The target is a YkuS family protein from Sporosarcina, and the sequence used here may be only one domain of it. The binder is a nanobody of 117 residues, and both chains are numbered sequentially from their first residue.

Target sequence: MKRIAIEQPYEDVATALQARGYETKMFNSDEDVKGYDIGVVRAINEGNTQEFDFPVVSMRGMTIEEAVDAVEHKANLMQ

Starting nanobody: QVQLQESGGGLVQPGGSLRLSCAASGSIDSEYSTGWYRQAPGKQREPVAISLSSGSEIYAEPVKGRFTISRDNAQNKVYLQMNSLKPEDTAVYYCWLFQRSTGSSSWGQGTQVTVSS

The predicted pose of the binder on its target:
Amino acid sequence: MKRIAIEQPYEDVATALQARGYETKMFNSDEDVKGYDIGVVRAINEGNTQEFDFPVVSMRGMTIEEAVDAVEHKANLMQ
Amino acid sequence: QVQLQESGGGLVQPGGSLRLSCAASGSIDSEYSTGWYRQAPGKQREPVAISLSSGSEIYAEPVKGRFTISRDNAQNKVYLQMNSLKPEDTAVYYCWLFQRSTGSSSWGQGTQVTVSS
């Protein structure tokens, strides 16, 4: 089961992914996040210098549906 | 803060139907995502049917084709039509409302649904 870390405030994206059967956990921008397979973040370069040890989907320029689809695509490639 | 109140729960036989209603104390417009979660005894609360602010609807796999979410923004209500009910659907059902612009979510007090012969 893929574990998805979702940056606040994207609870709507987290809920959508939970409904699709993923394990999700919300995190704040100042938290150190480890042990997840995929992340959903506000923006990669929006003044946030946090590095992740897993691939991320940036919400910048995406709809909720596009973000959910991007997460599923990445999850399928990891199989 | 918007307050939510569920109604429409009860005892029903397998194969039966129920319609849950959720009344919001304030305006729920297209800026809000809303939906229904459920929690069975000894289990974590899980999303069941979600109406995203974008207009898309997402259903958990166990309820696809049996449950339908709808909302009436004019009356500040959200509904869950539950058909072909199974004992596995027994849970407390919670209404959920989320506004991304404020990061704010609201939950109802829950309504019990029991599916038993």
């Amino acid at each position: 089961m893929k574990r998805i870390a979702i940056e606040q405030p994207y609870e709507d994206v987290a809920t959508a992914l939970q409904a699709r059967g993923y394990e999700t956990k919300m995190f704040n921008s100042d938290e150190d996040v480890k042990g997840y397979d995929i992340g959903v973040v506000r923006a990669i370069n929006e003044g946030n210098t946090q590095e992740f040890d897993f691939p991320v989907v940036s919400m910048r320029g995406m709809t909720i549906e596009e973000a959910v689809d991007a997460v599923e695509h990445k999850a399928n490639l990891m199989q | 803060q918007v307050q939510l109140q569920e109604s429409g729960g009860g005892l029903v036989q397998p194969g039966g139907s129920l319609r849950l209603s959720c009344a919001a104390s304030g305006s729920i417009d297209s800026e809000y995502s809303t939906g229904w979660y459920r929690q069975a005894p000894g289990k974590q609360r899980e999303p069941v049917a979600i109406s995203l602010s974008s207009g898309s609807e997402i259903y958990a796999e166990p309820v696809k084709g049996r449950f339908t979410i709808s909302r009436d923004n004019a009356q500040n209500k959200v509904y869950l039509q539950m058909n072909s009910l199974k004992p596995e659907d027994t849970a407390v059902y919670y209404c959920w409302l989320f506004q991304r612009s404020t990061g704010s979510s609201s939950w109802g007090q829950g309504t019990q649904v029991t599916v038993s012969s």

Every structure described here was predicted, and each verdict on binding was read from how convincing the predicted interface looked; nothing was measured.

In its modelled pose, the starting nanobody sat on two helical stretches of the target and the loops beside them. From CDR3, W96 packed against the target's E11 and T15 and hydrogen-bonded to E11, F98 lay on E11 and D12, and R100 packed on Y10 and formed a salt bridge with D12. From CDR2, I50 rested on T15, L52 on I64 and I58 on A16, while S54 and S56 hydrogen-bonded to E65. Two framework residues completed the contact: Y37, bonded to T15, and P47, against Q18 and A19. This was the first running best.

The first step combined S56->Y + I58->Y + W96->I. When you put these three swaps into the binder, predicted affinity for the target falls, and by a large margin. Positions 56 and 58 are in CDR2, where the serine had bonded to the target's E65 and the isoleucine had covered A16; W96 is the CDR3 residue on E11 and T15. The model could not place the altered binder with confidence, so no new contacts can be read. Two small side chains became bulky while a large ring was lost, which may have upset the fit, but the blame cannot be divided among the three. The starting design stayed the running best.

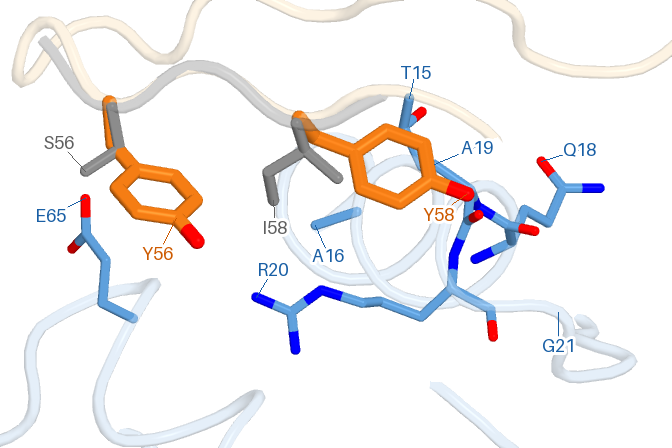
I58->Y and S56->Y laid onto the earlier design's pose, with old side chains gray, new ones orange and target residues, including A16, R20 and E65, blue. Throughout, dashed lines are the polar contacts of just the one model drawn; a bond that most other predictions lack is treated as absent in the text.

The second step combined F98->Y + G103->D + S105->K, all in CDR3. Once these swaps are introduced, the predicted interaction with the target persists essentially unaltered. Y98 kept F98's packing on the target's E11 and D12 and added a hydrogen bond to the backbone of P9. D103 packed on P9 but brought a negative charge close to the acidic E11, while K105 formed a salt bridge with that same residue. R100 also reached P9, yet W96 lost both its hydrogen bond and its packing on E11. The gains and losses plausibly cancelled. None of the three swaps was carried forward.

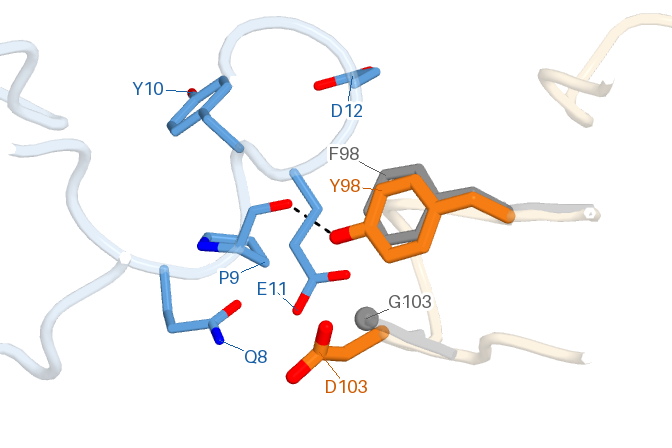
F98->Y and G103->D beside the target's P9, E11 and D12.

The third step combined S56->P + Y59->I + F98->W. With all three in place, the binder is predicted to bind the target much worse. In the running best, S56 bonded to the target's E65, Y59 made only slight contact with A19, and F98 packed on E11 and D12. None of the replacements settled into a reliable predicted position. Proline is rigid and cannot offer serine's hydroxyl, which may have hurt, but nothing here separates that swap from the other two. The starting design remained the running best.

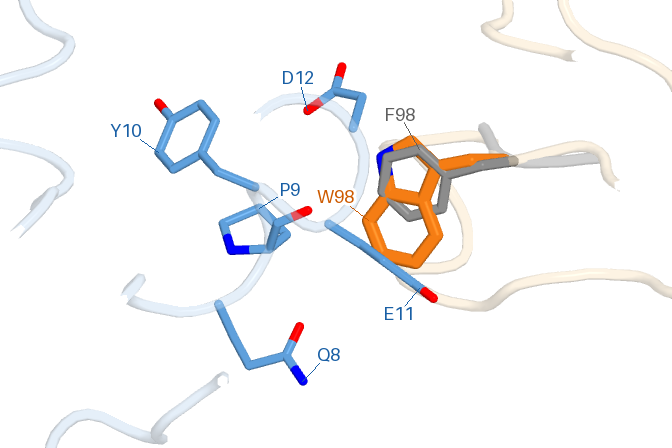
F98->W near the target's P9, E11 and D12.

The fourth step was S33->G, in CDR1. When introduced into this binder, it is predicted to impair binding to the target severely. S33 had only grazed the target's D12, and G33 made no lasting contact at all. Elsewhere, W96 lost its hydrogen bond to E11, while R100 gained packing on I64. These changes look too small to account for so large a drop; the extra flexibility of glycine may have contributed. S33 was kept.

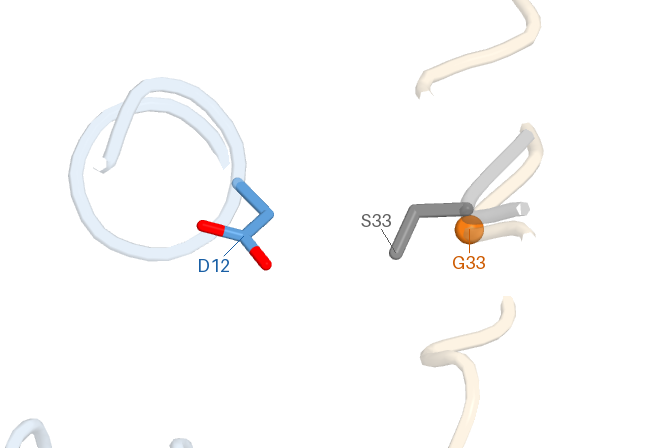
S33->G facing the target's D12.

The fifth step was F98->M, in CDR3. This swap, applied to the binder, yields what is predicted to be a far looser binder of the target. F98 had lain against the target's E11 and D12; M98 could not be placed with confidence. Methionine is also greasy and fairly large, so the likely loss is the flat aromatic ring. F98 stayed.

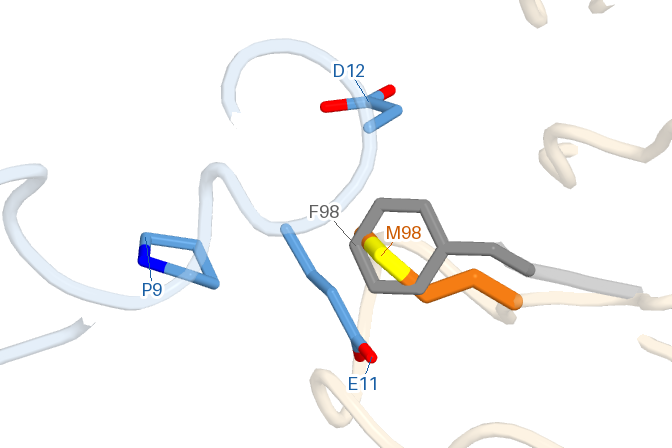
F98->M near the target's P9, E11 and D12.

The sixth step was S105->Y, near the end of CDR3. When you put it into the binder, predicted affinity for the target falls steeply. S105 had made only glancing contact with the target's E11, and the model gave no dependable placement for Y105. Tyrosine is far larger than serine, so crowding is a reasonable suspicion, though it cannot be confirmed from the contacts. S105 stayed in the running best.

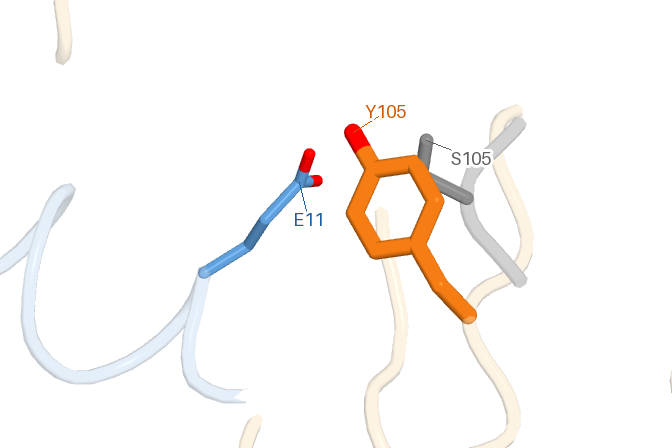
S105->Y beside the target's E11.

The seventh step was G103->N, also in CDR3. Once it is introduced, the predicted interaction between binder and target strengthens. G103 had scarcely met the target's P9, whereas N103 packed against it, and R100 came to pack on P9 as well. Asparagine probably helped by supplying a side chain where glycine has none, without adding charge near the acidic E11. N103 was carried forward, giving a new running best.

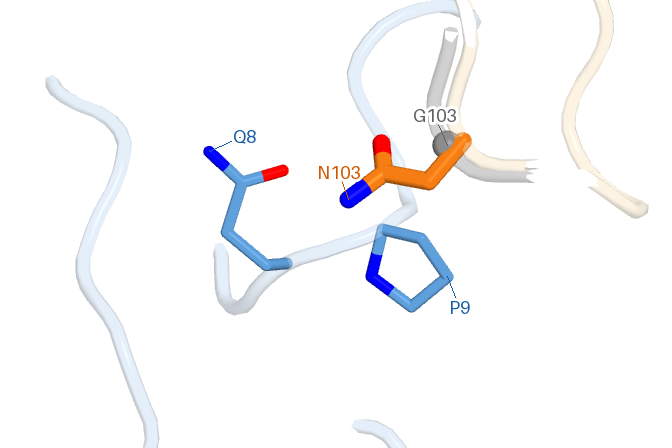
G103->N beside the target's Q8 and P9.

The eighth step was W96->Q, in CDR3. With this swap in place, the binder is predicted to bind the target much worse. W96 had packed on the target's E11 and T15 and hydrogen-bonded to E11. Q96 had no trustworthy position in the model. Glutamine can still form hydrogen bonds, so the missing piece is probably the broad aromatic surface. W96 stayed.

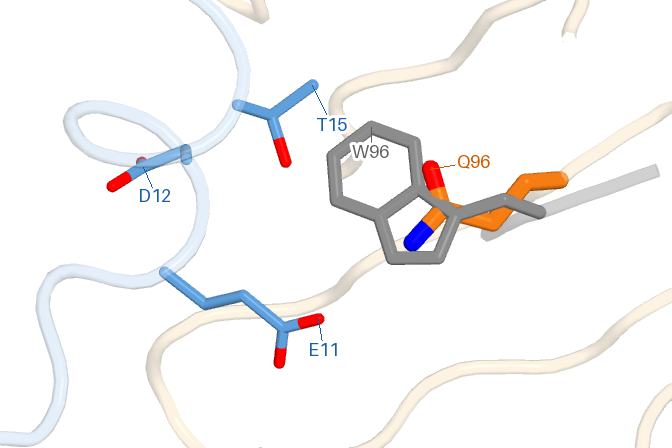
W96->Q beside the target's E11, D12 and T15.

The ninth step was F98->N. When introduced into this binder, it is predicted to impair binding to the target, a clear loss though not among the largest. Where F98 had packed on the target's E11 and D12, N98 only brushed them. S105 gained a hydrogen bond to E11, but W96 lost both its bond to and its packing on that residue. A short polar side chain probably cannot cover the surface that the phenyl ring did. F98 stayed.

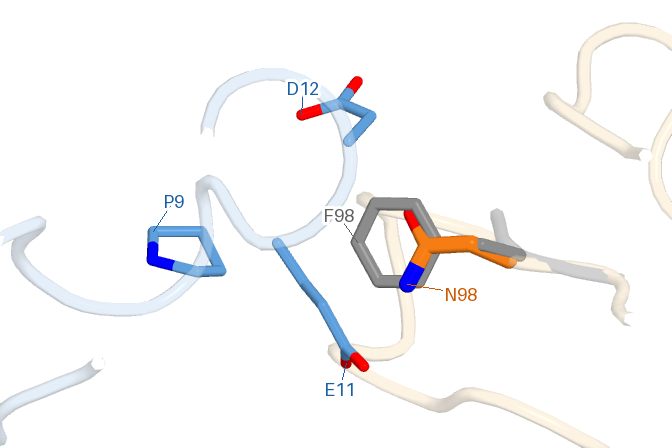
F98->N near the target's P9, E11 and D12.

The tenth step combined I58->Y + F98->Y + N103->D. Together they yield what is predicted to be a looser binder of the target. The contacts were mostly kept or extended: Y58 held the target's A16 and R20 and added V68, Y98 stayed on E11 and D12 while bonding to the backbone of P9, and L52 reached D12. D103 still packed on P9, but its negative charge sat close to E11. That repulsion is a plausible cost, though the three swaps were never separated here. None was kept.

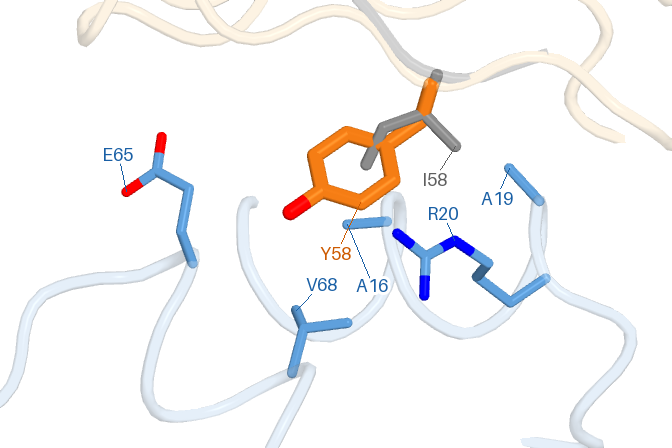
I58->Y among the target's A16, R20, E65 and V68.

The eleventh step was N103->L. When you put it into the binder, predicted affinity for the target drops sharply. L103 still packed on the target's P9, as N103 had. Around it, however, R100 lost its packing on P9 and W96 lost its packing on E11, while S105 gained a hydrogen bond to E11. A greasy side chain may suit this spot less well than a polar one. N103 stayed.

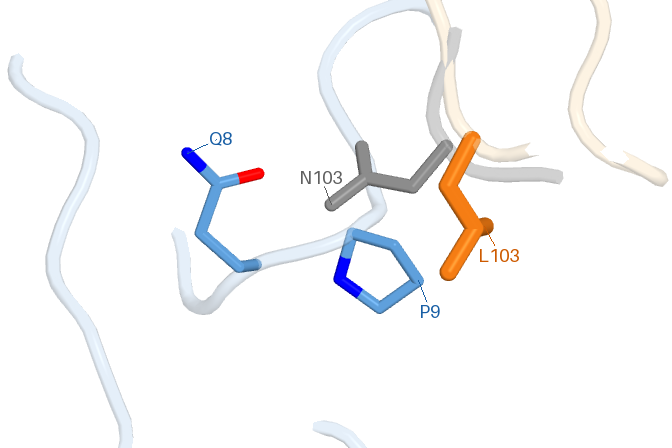
N103->L beside the target's Q8 and P9.

The twelfth step was I50->S, in CDR2. Once it is introduced, the predicted interaction with the target weakens greatly. I50 had packed on the target's T15, and S50 left the model without a pose it could trust. Serine is smaller and polar, so it probably cannot fill the greasy contact that isoleucine made. I50 stayed.

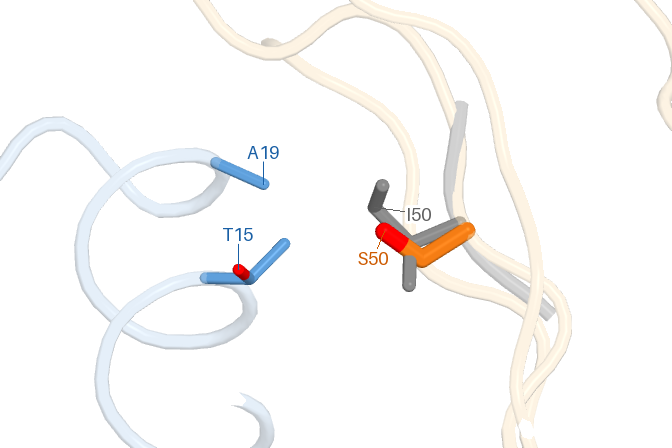
I50->S laid onto the earlier design's pose, beside the target's T15 and A19.

The thirteenth step was R100->M, in CDR3. With it in place, the binder is predicted to bind the target far worse. R100 had packed on the target's P9 and Y10 and paired its positive charge with the negative D12. M100 merely skimmed D12. Methionine is long but uncharged, so the lost salt bridge is the likeliest reason. R100 stayed.

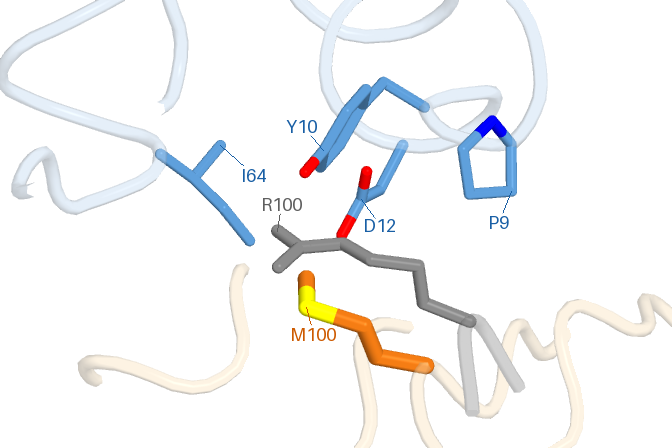
R100->M among the target's P9, Y10, D12 and I64.

The fourteenth step was F98->G. When introduced into this binder, it is predicted to impair binding to the target severely. G98 kept no lasting contact where F98 had covered the target's E11 and D12. Neighbors shifted: S33 bonded to D12, W96 packed on D12 and R100 on I64, while W96 lost its bond to E11 and I58 its packing on R20. Those gains evidently did not make up for the missing side chain. F98 stayed.

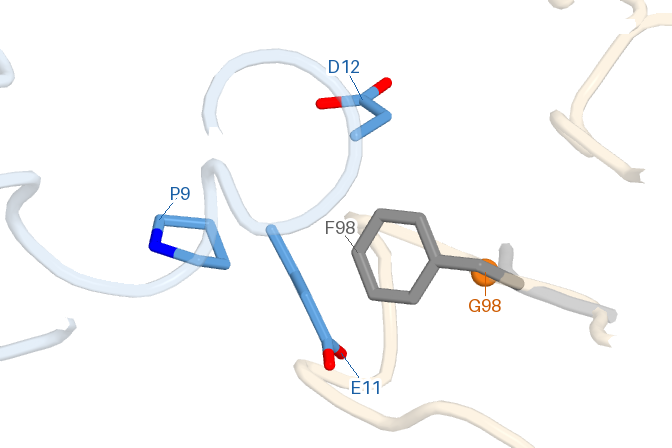
F98->G near the target's P9, E11 and D12.

The fifteenth step combined L52->I + S53->T + I58->M, all in CDR2. Applied together, they yield what is predicted to be a looser binder of the target. I52 kept L52's packing on the target's I64 and added E65. T53 lost the faint contact S53 had with I64, and M58 stayed on A16 but exchanged R20 for E65. These contacts do not explain the decline, and the swaps were not tested apart. The running best was unchanged.

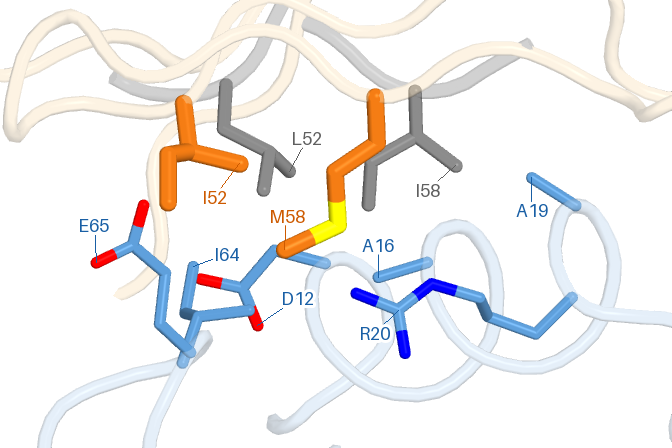
I58->M and L52->I among the target's A16, R20, I64 and E65.

The sixteenth step was F98->K. When you put it into the binder, predicted affinity for the target falls by a large margin. F98 had packed on the target's E11 and D12, both acidic, yet K98 found no reliable position beside them. Lysine's positive charge apparently could not stand in for the aromatic ring. F98 stayed.

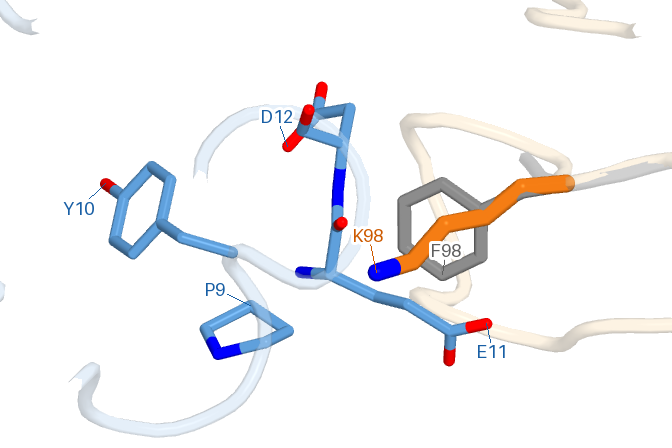
F98->K laid onto the earlier design's pose, near the target's P9, E11 and D12.

The seventeenth step was L52->D, in CDR2. Once it is introduced, the predicted interaction between binder and target strengthens. L52 had packed on the target's I64; D52 packed on T63 and I64 and also hydrogen-bonded to the backbone of I64. S33 now bonded to and packed on D12, which I50 touched too. In exchange, S54 and S56 lost their bonds to E65, and W96 its bond to E11. The backbone bond, which leucine's side chain cannot make, is a likely contributor. D52 was carried forward into a new running best.

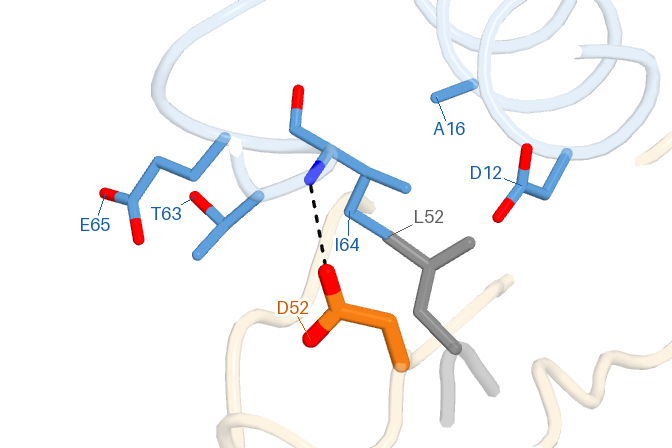
L52->D near the target's D12, T63, I64 and E65.

The eighteenth step was S56->G. With it in place, the binder is predicted to bind the target about the same. In the running best, S56 bonded to the target's T63 and packed on I64 and E65; G56 only grazed all three. The backbone of E57 gained a hydrogen bond to E65, and I58 packed there, while I50 lost D12, S54 lost T63 and I58 lost I64. The new contacts may have offset the old. The swap was not carried forward, so S56 stayed.

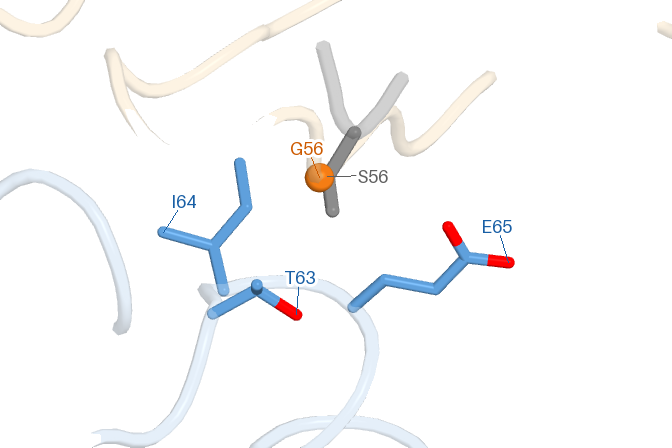
S56->G beside the target's T63, I64 and E65.

The nineteenth step combined I50->V + I58->V + F98->Y. When introduced together, they are predicted to improve binding to the target. V50 kept the target's T15, A16 and I64 but released D12. V58 kept A16, R20 and I64, trading V68 for E65. Y98 held P9, E11 and D12 and added hydrogen bonds to the backbone of P9 and E11. S56 now packed on T63 and bonded to the backbone of E65. Tyrosine's added bonds are a plausible source of the gain, but no variant isolates them from the valines. All three swaps were carried forward.

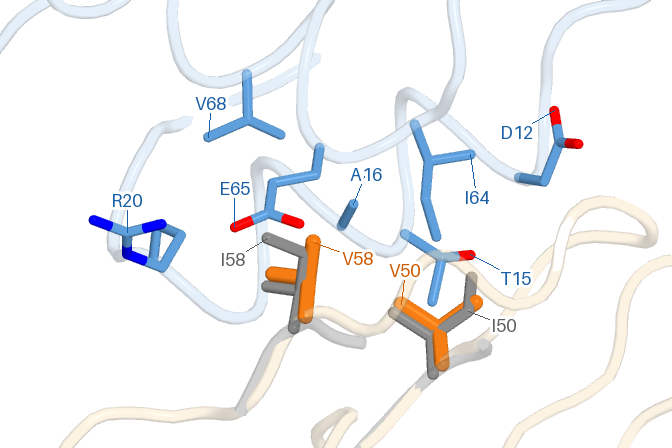
I58->V and I50->V among the target's T15, A16, R20, I64 and E65.

That last running best is the overall best, predicted to bind far better than the starting design. It differs from the start by I50->V + L52->D + I58->V + F98->Y + G103->N.

Final nanobody: QVQLQESGGGLVQPGGSLRLSCAASGSIDSEYSTGWYRQAPGKQREPVAVSDSSGSEVYAEPVKGRFTISRDNAQNKVYLQMNSLKPEDTAVYYCWLYQRSTNSSSWGQGTQVTVSS

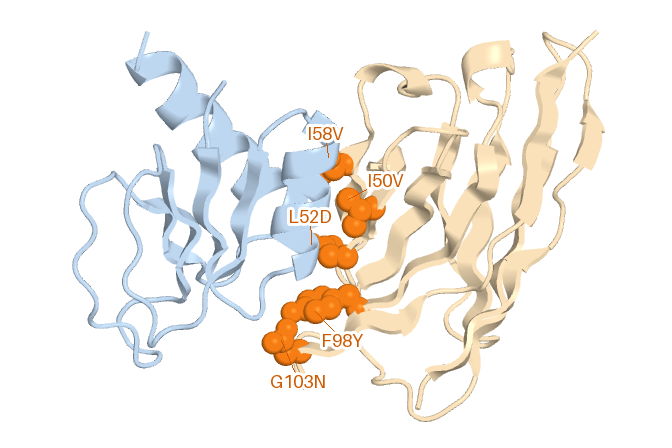
The whole final complex, with the target pale blue, the binder pale orange and the side chains that differ from the start shown as orange spheres.

What the predictions favor on this target is a CDR3 that grips the acidic helix start around E11 and D12, and a CDR2 that fits closely against A16 and I64. At binder position 98, they favor an aromatic ring: methionine, asparagine, glycine and lysine all lost ground alone. Tyrosine appears in the best design, but it was only ever tried alongside other swaps, as was tryptophan, which sat in a failed trio. Position 96 favors tryptophan. Its packing seems to matter more than its bond to E11, which the best design does without. Position 100 favors a positive charge to pair with D12.

Position 103, beside P9, favors asparagine over glycine or leucine; aspartate, with its charge near E11, never came out ahead in the combinations that held it. In CDR2, position 50 favors a greasy side chain over serine, and valine did well there as part of a trio. Valine at 58 shares that credit, while tyrosine and methionine at 58 appeared only in losing combinations. Position 52 favors aspartate, which can reach the backbone of I64.

Small residues can matter too. Serine is favored over glycine at 33 and over tyrosine at 105, whereas at 56 glycine was predicted to do about as well as serine. The main things to avoid are losing the ring at 98 or 96, losing the charge at 100, and crowding position 105 with a bulky ring.